The target is a YjcQ family protein from Coriobacteriales.

Target sequence: MSKDDYHVIVYQVLSYLYACLKAGDDPKDKELAAIALKAELNERYWHCILKILVDYGLVQGCTVVEADNSFPRVLGMEHAAITPTGIEYLTDNAFIAKAKRFLKDAKDIMPFI

Starting antibody Fv, with each chain numbered sequentially: VH: QVQLQQSGPELVRPGASVKMSCKASGYTFTDSYMHWVKQRPGQALEWIGMIYPGSGKTTLNQKFRGKATLNVDKSSNTAYMQLSSLTSEDSAVYYCARLYLKHSYWGQGTTLTVSS VL: DIQMTQSPASLSASVGETVTITCRASENIEIGVTWYQQKQGKSPQLLVYNAKRLAEGVPSRFSGSGSGTQFSLKINSLQPEDFGGYFCQHLLSTPLTFGGGTKLEVK

Backbone model:
Amino acid sequence: MSKDDYHVIVYQVLSYLYACLKAGDDPKDKELAAIALKAELNERYWHCILKILVDYGLVQGCTVVEADNSFPRVLGMEHAAITPTGIEYLTDNAFIAKAKRFLKDAKDIMPFI
Amino acid sequence: QVQLQQSGPELVRPGASVKMSCKASGYTFTDSYMHWVKQRPGQALEWIGMIYPGSGKTTLNQKFRGKATLNVDKSSNTAYMQLSSLTSEDSAVYYCARLYLKHSYWGQGTTLTVSS
Amino acid sequence: DIQMTQSPASLSASVGETVTITCRASENIEIGVTWYQQKQGKSPQLLVYNAKRLAEGVPSRFSGSGSGTQFSLKINSLQPEDFGGYFCQHLLSTPLTFGGGTKLEVK
Repeated sequence: MSKDDYHVIVYQVLSYLYACLKAGDDPKDKELAAIALKAELNERYWHCILKILVDYGLVQGCTVVEADNSFPRVLGMEHAAITPTGIEYLTDNAFIAKAKRFLKDAKDIMPFI
Repeated sequence: QVQLQQSGPELVRPGASVKMSCKASGYTFTDSYMHWVKQRPGQALEWIGMIYPGSGKTTLNQKFRGKATLNVDKSSNTAYMQLSSLTSEDSAVYYCARLYLKHSYWGQGTTLTVSS
Repeated sequence: DIQMTQSPASLSASVGETVTITCRASENIEIGVTWYQQKQGKSPQLLVYNAKRLAEGVPSRFSGSGSGTQFSLKINSLQPEDFGGYFCQHLLSTPLTFGGGTKLEVK
């Protein structure tokens, strides 16, 4: 499992949105951008992941902006919210549990450079 | 390989408008934001805004709303910026740029001089 | 908006010296800082991205460090070609603001 693994990225997005829901806060673009930048994600892959979360009903409130001859972008993440289906996915999915453990282990041994 | 070729210098009167161009090559033009940046002589860089050429969607720095308008022509791989109601404060070098991680590429700049 | 405060605004140094330029973000930006070099009359060129990652072709005497709100660009053993302007920028949220810049001048 790597820093750009699908479930690693999904865990970080959904857990952030869930924390926002619990706190009664709107999500911030900077926090979502940090997920993509830290993993050095290709922009197409990042937006593909976000679109999957919208299409499968895990996230709502943001906007999928279609493009001609390119990939769609998901915008308006400051209006996004995790759904009940998203919360269930976050808490009950075995691959999400693996992603969470991976991030904890990587944080514990990641060098400072 | 990646190249952003900007249009030549402009000399214009106050109150006029100007449109400058940025032609991209060496990458898929429609897949990346094109950014625009202002730099007055001896001054810091200011982010003006960005456009996603694939959809035409723009995001502007609030400071430049009403001043700058961003467009693209996908058939020519060219981004455009129009500046309106020009004043001496608009005299600067303007850059187009791609700004994402290791993919940071800048045009050579277009010098705009606004004089009466 | 996230503000980037860069210091010093100017710095005089001799060839062979080691200098450090700093950038402070008004909010936590984790590692989302980029460093550019801008020589007189030229467009900016990428030096460092994600706080610490050197861009292709950048000499190893350049290094970036920091996370959160405090970031530094260090230039070991200055060479004549290193004099010029240096800027930081964050890439987290619009507007993608720049630091005020540092002029590195020969003493």

All structures and binding effects described here came from computer prediction, not from experiments at the bench.

The first mutant combined heavy-chain S55N/K102R with light-chain E30Y. S55 rested against the target's A67 and K102 had no lasting contact, while E30 lay against the target's A34 and formed a salt bridge with its K38, close to the like-charged E31. Once these edits were introduced, the antibody became a far weaker binder in the prediction. It could not be placed reliably on the target. Losing the salt bridge may have contributed, but the three edits could not be separated, and the starting design remained the reference.

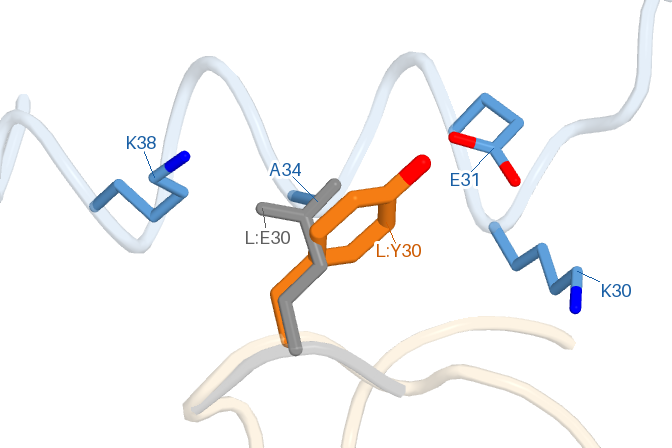
Light-chain E30Y overlaid on the reference pose near target K30, E31, A34 and K38, with the old side chain gray, the new one orange and target residues blue. Dashes in these pictures mark polar contacts in a single prediction; the description keeps to bonds found in a majority of the models.

Heavy-chain K57D changed a CDR-H2 lysine that leaned on the target's L75. Relative to the reference, it was predicted to bind much worse, with no dependable binding pose. Aspartate lacks lysine's long, greasy stem and reverses its charge, and either difference could have mattered.

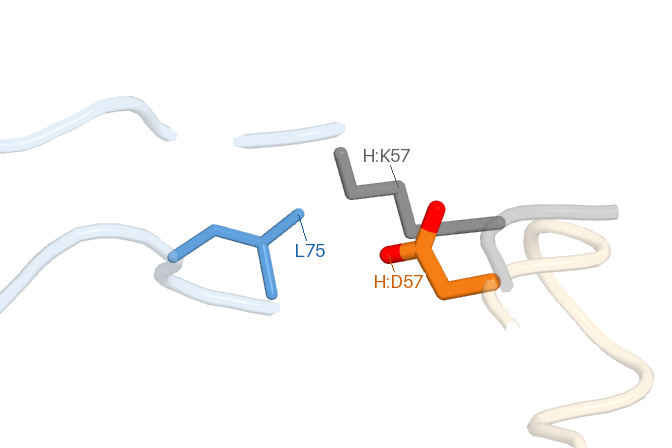
Heavy-chain K57D beside target L75.

Next came heavy-chain S55R with light-chain G32L/N50S. S55 touched the target's A67, G32 only grazed its L37, and N50 hydrogen-bonded to the backbone of that same leucine. In this mutant, the modelled association was far weaker than in the reference, and the complex was left uncertain. Two small residues had grown and a hydrogen-bonding one had shrunk, so several causes were possible.

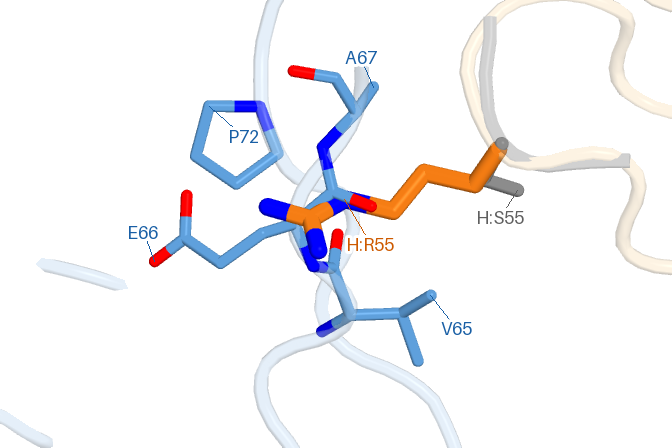
Heavy-chain S55R overlaid on the reference pose near target V65, E66, A67 and P72.

Light-chain G32L was then tested alone, at the CDR-L1 glycine that brushed the target's L37. The predicted consequence was a large loss of binding, with no convincing fit. Glycine probably left room for the target's helix, or allowed a loop shape that leucine could not. This edit could have been enough to account for the previous result.

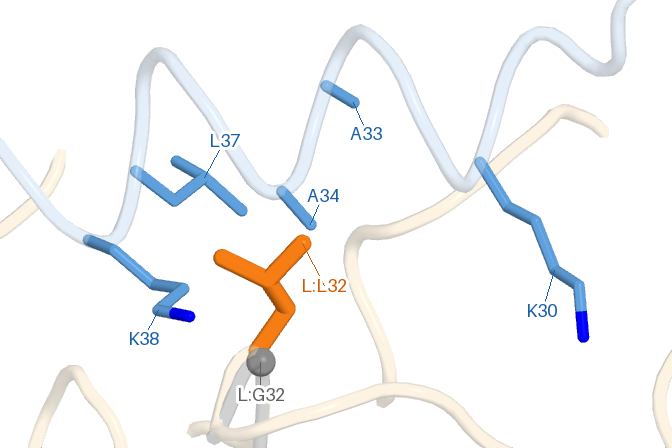
Light-chain G32L overlaid on the reference pose near target A33, A34, L37 and K38.

Heavy-chain Y100D replaced a CDR-H3 tyrosine that lay against the target's L37 and E43 and hydrogen-bonded to its L41 backbone. As for binding, the mutant was predicted to be severely impaired, and its position on the target was unresolved. Aspartate likely fell short of the backbone partner, gave up the ring's broad surface and brought negative charge toward E43.

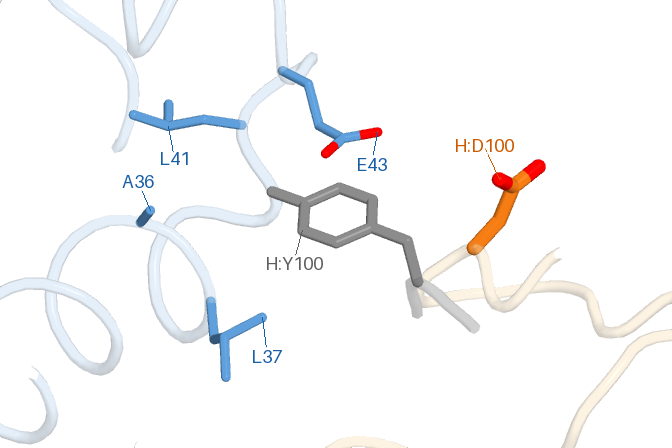
Heavy-chain Y100D overlaid on the reference pose near target L37, L41 and E43.

Heavy-chain D31M altered a busy CDR-H1 residue. D31 formed a salt bridge with the target's R44, hydrogen-bonded to S70, touched F71 and bonded through its own backbone to R73. With methionine there, the antibody became a much weaker predicted binder, without a trustworthy pose. Methionine cannot reproduce a carboxylate's polar interactions, which probably helped hold this target loop.

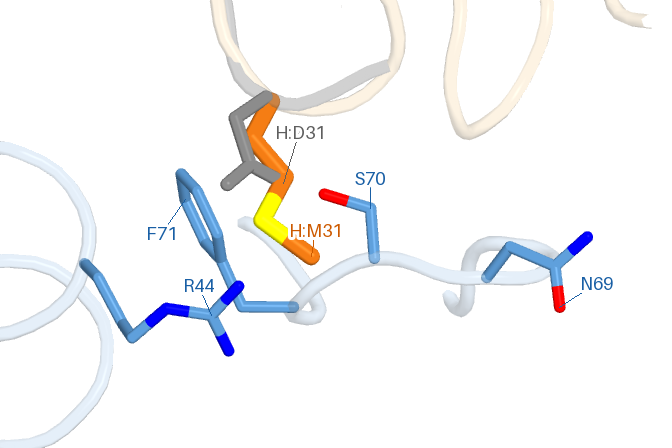
Heavy-chain D31M overlaid on the reference pose near target R44, N69, S70 and F71.

Heavy-chain Y52R/L101F was paired with light-chain L92F. Y52 hydrogen-bonded to the target's S70 and F71 backbone and lay against its R73. L101 touched the target's L37 and E40, and L92 its K30, A33 and A34. Compared with the reference, the mutant was expected to bind far worse, and no clear complex emerged. An arginine facing R73 may have been repelled, or the new rings may have crowded the helix.

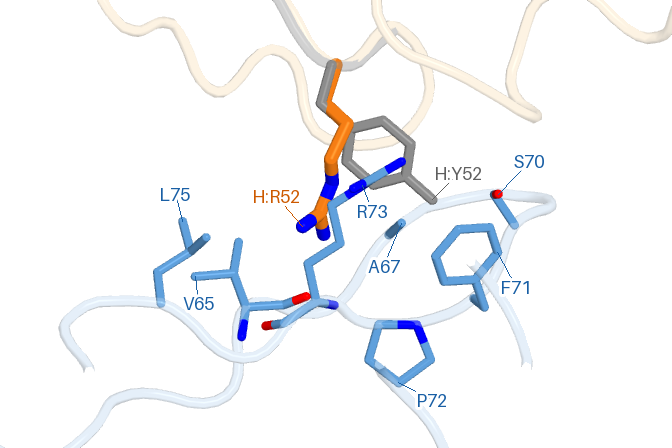
Heavy-chain Y52R overlaid on the reference pose near target S70, F71, R73 and L75.

Another mutant joined heavy-chain Y33I/S55A to light-chain Y49T. Y33 rested on the target's R73, S55 met its A67, and Y49, in the framework, skimmed its E40. The computed grip was far weaker than the reference's, with no settled arrangement. Aromatic rings make good partners for arginine, so losing Y33 was one plausible cause among the three.

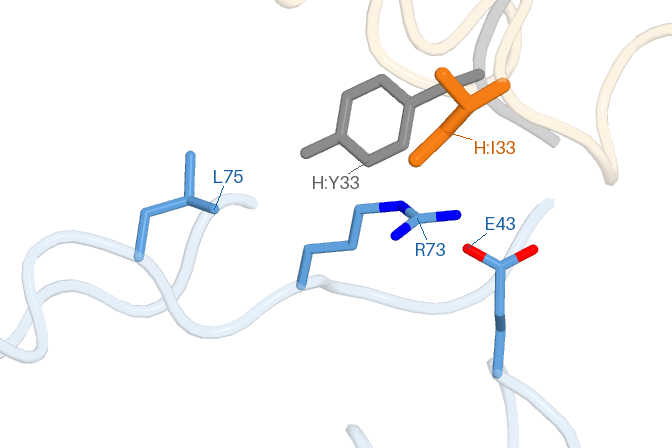
Heavy-chain Y33I overlaid on the reference pose near target E43, R73 and L75.

Heavy-chain Y33E came with light-chain N50V/K52M. These replaced the ring against the target's R73, the asparagine bonded to its L37 backbone and a lysine touching its I113. The predicted result was much poorer binding, and the docking became unreliable. Glutamate could in principle pair with R73, but any such benefit did not offset the combined changes, which included a valine unable to make N50's side-chain hydrogen bond.

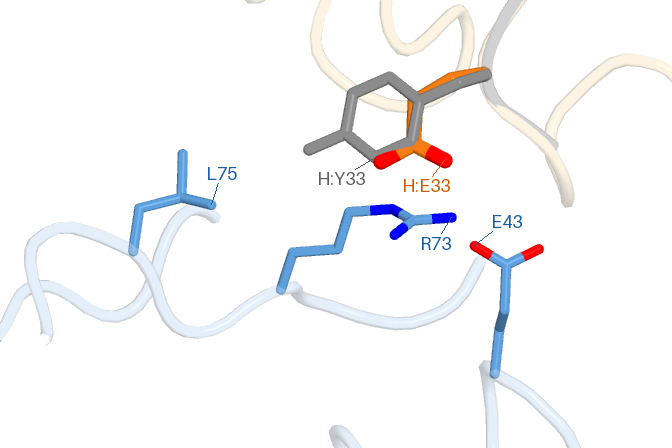
Heavy-chain Y33E overlaid on the reference pose near target E43, R73 and L75.

Heavy-chain S55H changed only the CDR-H2 serine next to the target's A67. Binding in this mutant was predicted to be impaired. The histidine met the target's V65 instead, and heavy-chain Y52 gained a hydrogen bond to R73. However, heavy-chain Y33 lost its contact with R73, and heavy-chain G54 lost its backbone hydrogen bond to the target's D68. The larger ring seemed to shift its neighbours, costing more than it gained.

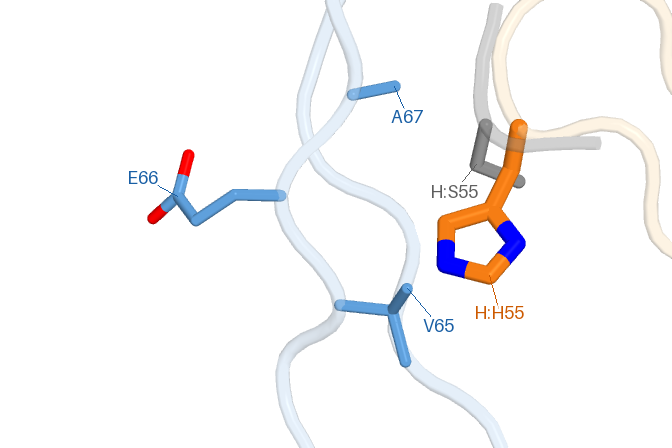
Heavy-chain S55H beside target V65, E66 and A67.

Heavy-chain Y100E was combined with light-chain K52Y/L92I. Y100 engaged the target's L37, L41 and E43, K52 touched its I113, and L92 sat against its K30, A33 and A34. Once all three were changed, the modelled antibody became a far weaker binder with no well-defined pose. Another acid at position 100 echoed Y100D, though the light-chain edits could not be judged separately.

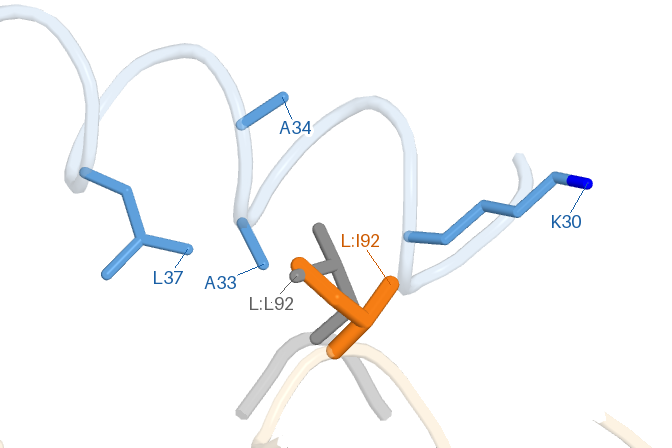
Light-chain L92I beside target K30, A33, A34 and L37.

Light-chain L92R swapped out just that CDR-L3 leucine, which covered the target's K30, A33 and A34. Against the reference, it was predicted to bind much worse, and its placement was doubtful. Two alanines and a lysine's stem offer a nonpolar patch with positive charge nearby, probably a poor home for a long, positive arginine.

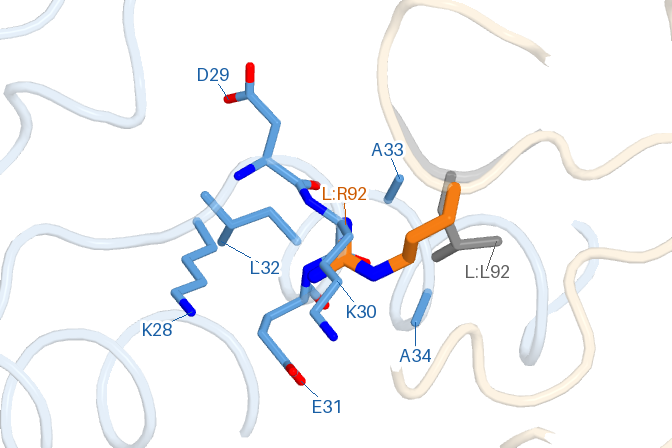
Light-chain L92R overlaid on the reference pose near target K30, A33 and A34.

Heavy-chain D31M/Y33Q was tried with light-chain I31W. D31 engaged the target's R44, S70, F71 and R73, Y33 also touched R73, and I31 leaned on its K38. Here the predicted association was far weaker than in the reference, with no credible complex. D31M had done as much alone, so little could be learned about its companions.

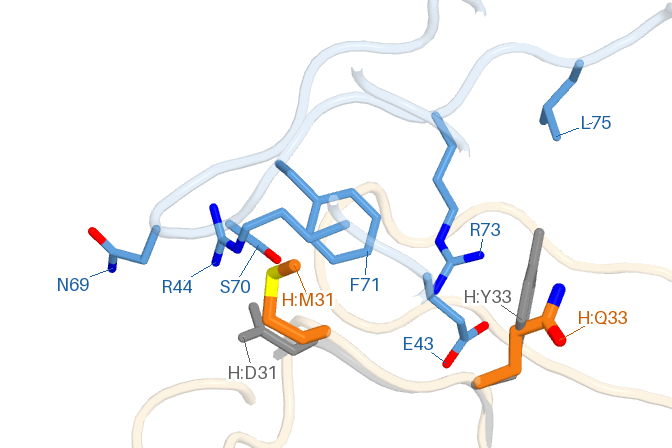
Heavy-chain D31M/Y33Q overlaid on the reference pose near target R44, S70, F71 and R73.

Light-chain L96Y changed a CDR-L3 leucine that had no persistent contact with the target. The predicted consequence was improved binding, and this mutant became the reference. The tyrosine made no lasting target contact either, so the contacts did not explain the gain. This position typically lies where the two antibody chains meet, and a larger ring may have supported the binding loops.

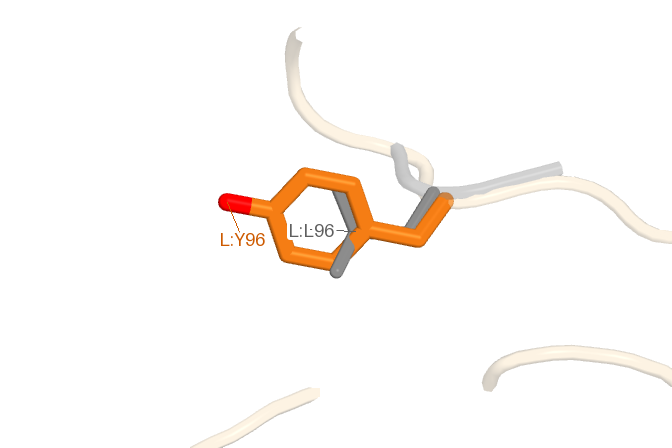
Light-chain L96Y, with no target residue close enough to be drawn.

On that background came heavy-chain Y33I/Y100N with light-chain N50Y. Y33 lay on the target's R73, Y100 touched its E43 and bonded to its L41 backbone, and N50 bonded to its L37 backbone. Binding was computed to be badly impaired, and no firm pose was found. Asparagine carries no charge, which hinted that Y100's size and reach mattered too, although the other edits clouded that inference.

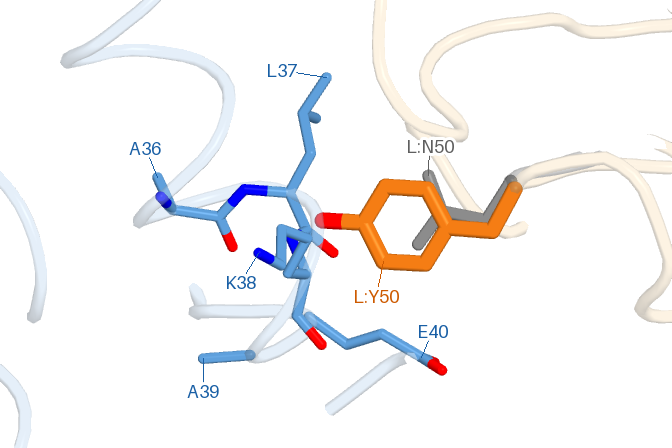
Light-chain N50Y overlaid on the reference pose near target L37, K38 and E40.

Heavy-chain S32Y was joined by light-chain E30D/V33L. S32 only brushed the target's E43 and R73, and V33 had no regular contact. E30 touched the target's A34 and paired with its K38, while sitting near its acidic E31. With these edits, the antibody became a tighter predicted binder and the new reference. Y32 still only skimmed E43 and R73, and L33 stayed out of contact. D30 kept the A34 contact and the K38 salt bridge but was no longer close to E31. The shorter acid may have eased repulsion, though no mutant tested it alone.

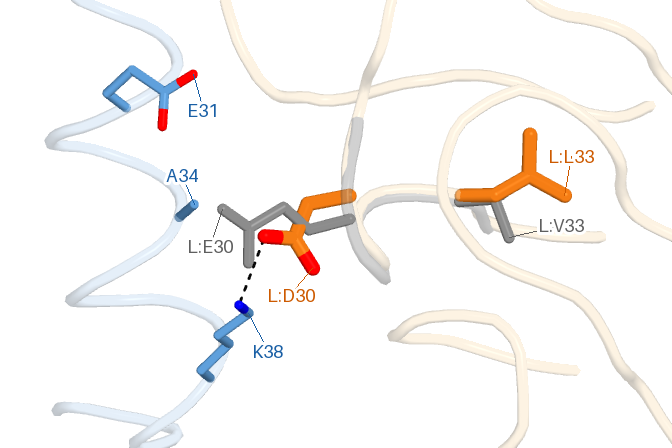
Light-chain E30D/V33L with target E31, A34 and K38.

Heavy-chain G54L was then combined with light-chain I31V/L92I. G54 made a backbone hydrogen bond to the target's D68, I31 touched its K38, and L92 covered its K30, A33 and A34. Relative to the reference, this mutant was predicted to bind better, and all three edits were carried forward. L54 gave up the hydrogen bond and settled against the target's V65, E66 and A67, while V31 and I92 kept their predecessors' contacts.

Nearby, heavy-chain T30 exchanged its earlier bonds to the target's N69 and S70 for a different one to S70. Heavy-chain D31 lost the R44 salt bridge but bonded to the F71 backbone, and heavy-chain Y32 came to rest on E43. The added nonpolar contact at L54 was a plausible source of the gain, but no edit could be credited individually. L92I had also appeared in a much weaker mutant, where its partners now looked the likelier cause.

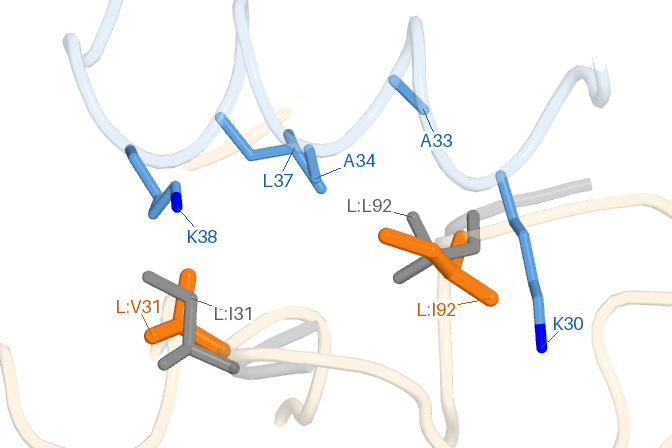
Light-chain I31V/L92I beside target K30, A33, A34 and K38.

Heavy-chain Y33Q/L54S came with light-chain R53Y. Y33 rested on the target's R73 and L54 on its V65, E66 and A67, while R53 formed a salt bridge with its E40, near the like-charged K3. In this mutant, the modelled hold was far weaker than in the reference, and the binding mode was uncertain. An aromatic contact, a nonpolar contact and a charge pair had been removed together, and any of them could have mattered.

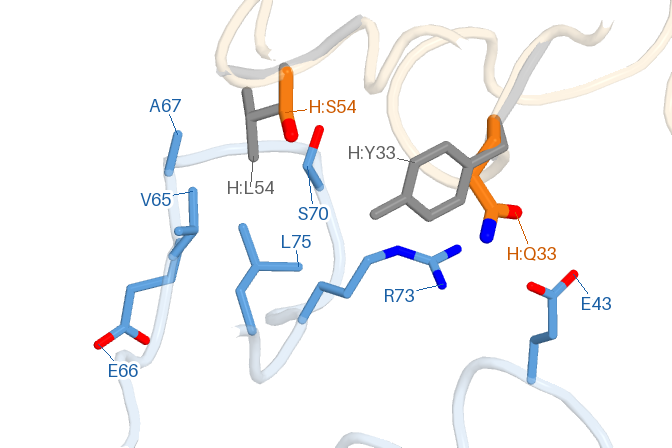
Heavy-chain Y33Q/L54S overlaid on the reference pose near target V65, E66, A67 and R73.

The best design carried heavy-chain S32Y/G54L and light-chain E30D/I31V/V33L/L92I/L96Y. It was predicted to bind far better than the start, with a confidently modelled interface.

Final sequence: VH: QVQLQQSGPELVRPGASVKMSCKASGYTFTDYYMHWVKQRPGQALEWIGMIYPLSGKTTLNQKFRGKATLNVDKSSNTAYMQLSSLTSEDSAVYYCARLYLKHSYWGQGTTLTVSS VL: DIQMTQSPASLSASVGETVTITCRASENIDVGLTWYQQKQGKSPQLLVYNAKRLAEGVPSRFSGSGSGTQFSLKINSLQPEDFGGYFCQHLISTPYTFGGGTKLEVK

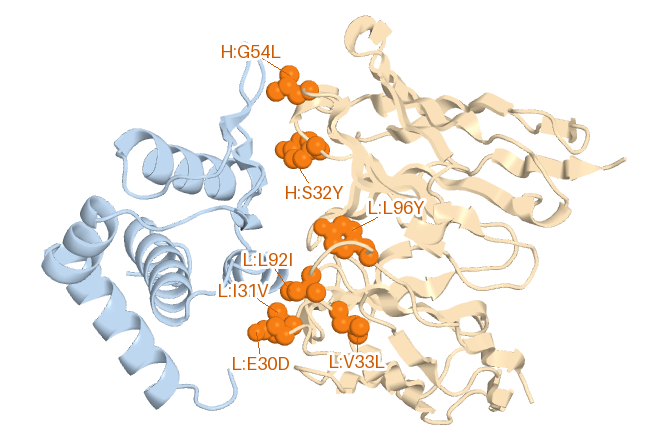
The whole final complex, with the target pale blue, the binder pale orange and side chains that differ from the start as orange spheres.

For this target, the predictions favored a binder that held two regions. Along the target's stretch from V65 to L75, they favored polar heavy-chain T30 and D31 facing S70 and F71, tyrosines at heavy-chain 33 and 52 against R73, and a leucine at heavy-chain 54 over V65 to A67. The evidence for those three larger residues came only from combined edits.

Along the target's K30 to E43, the predictions favored heavy-chain Y100 reaching the L41 backbone and heavy-chain L101 against L37. On the light chain, they favored leucine or isoleucine at 92 over the target's alanines, a short acid at 30 for K38 and glycine at 32. The best design also kept light-chain E27 paired with the target's K30, N50 bonded to its L37 backbone and R53 paired with its E40, and it benefited from tyrosine at light-chain 96 without direct contact.

The clearest things to avoid, each predicted to weaken binding alone, were aspartate at heavy-chain 57 or 100, methionine at heavy-chain 31, histidine at heavy-chain 55, leucine at light-chain 32 and arginine at light-chain 92.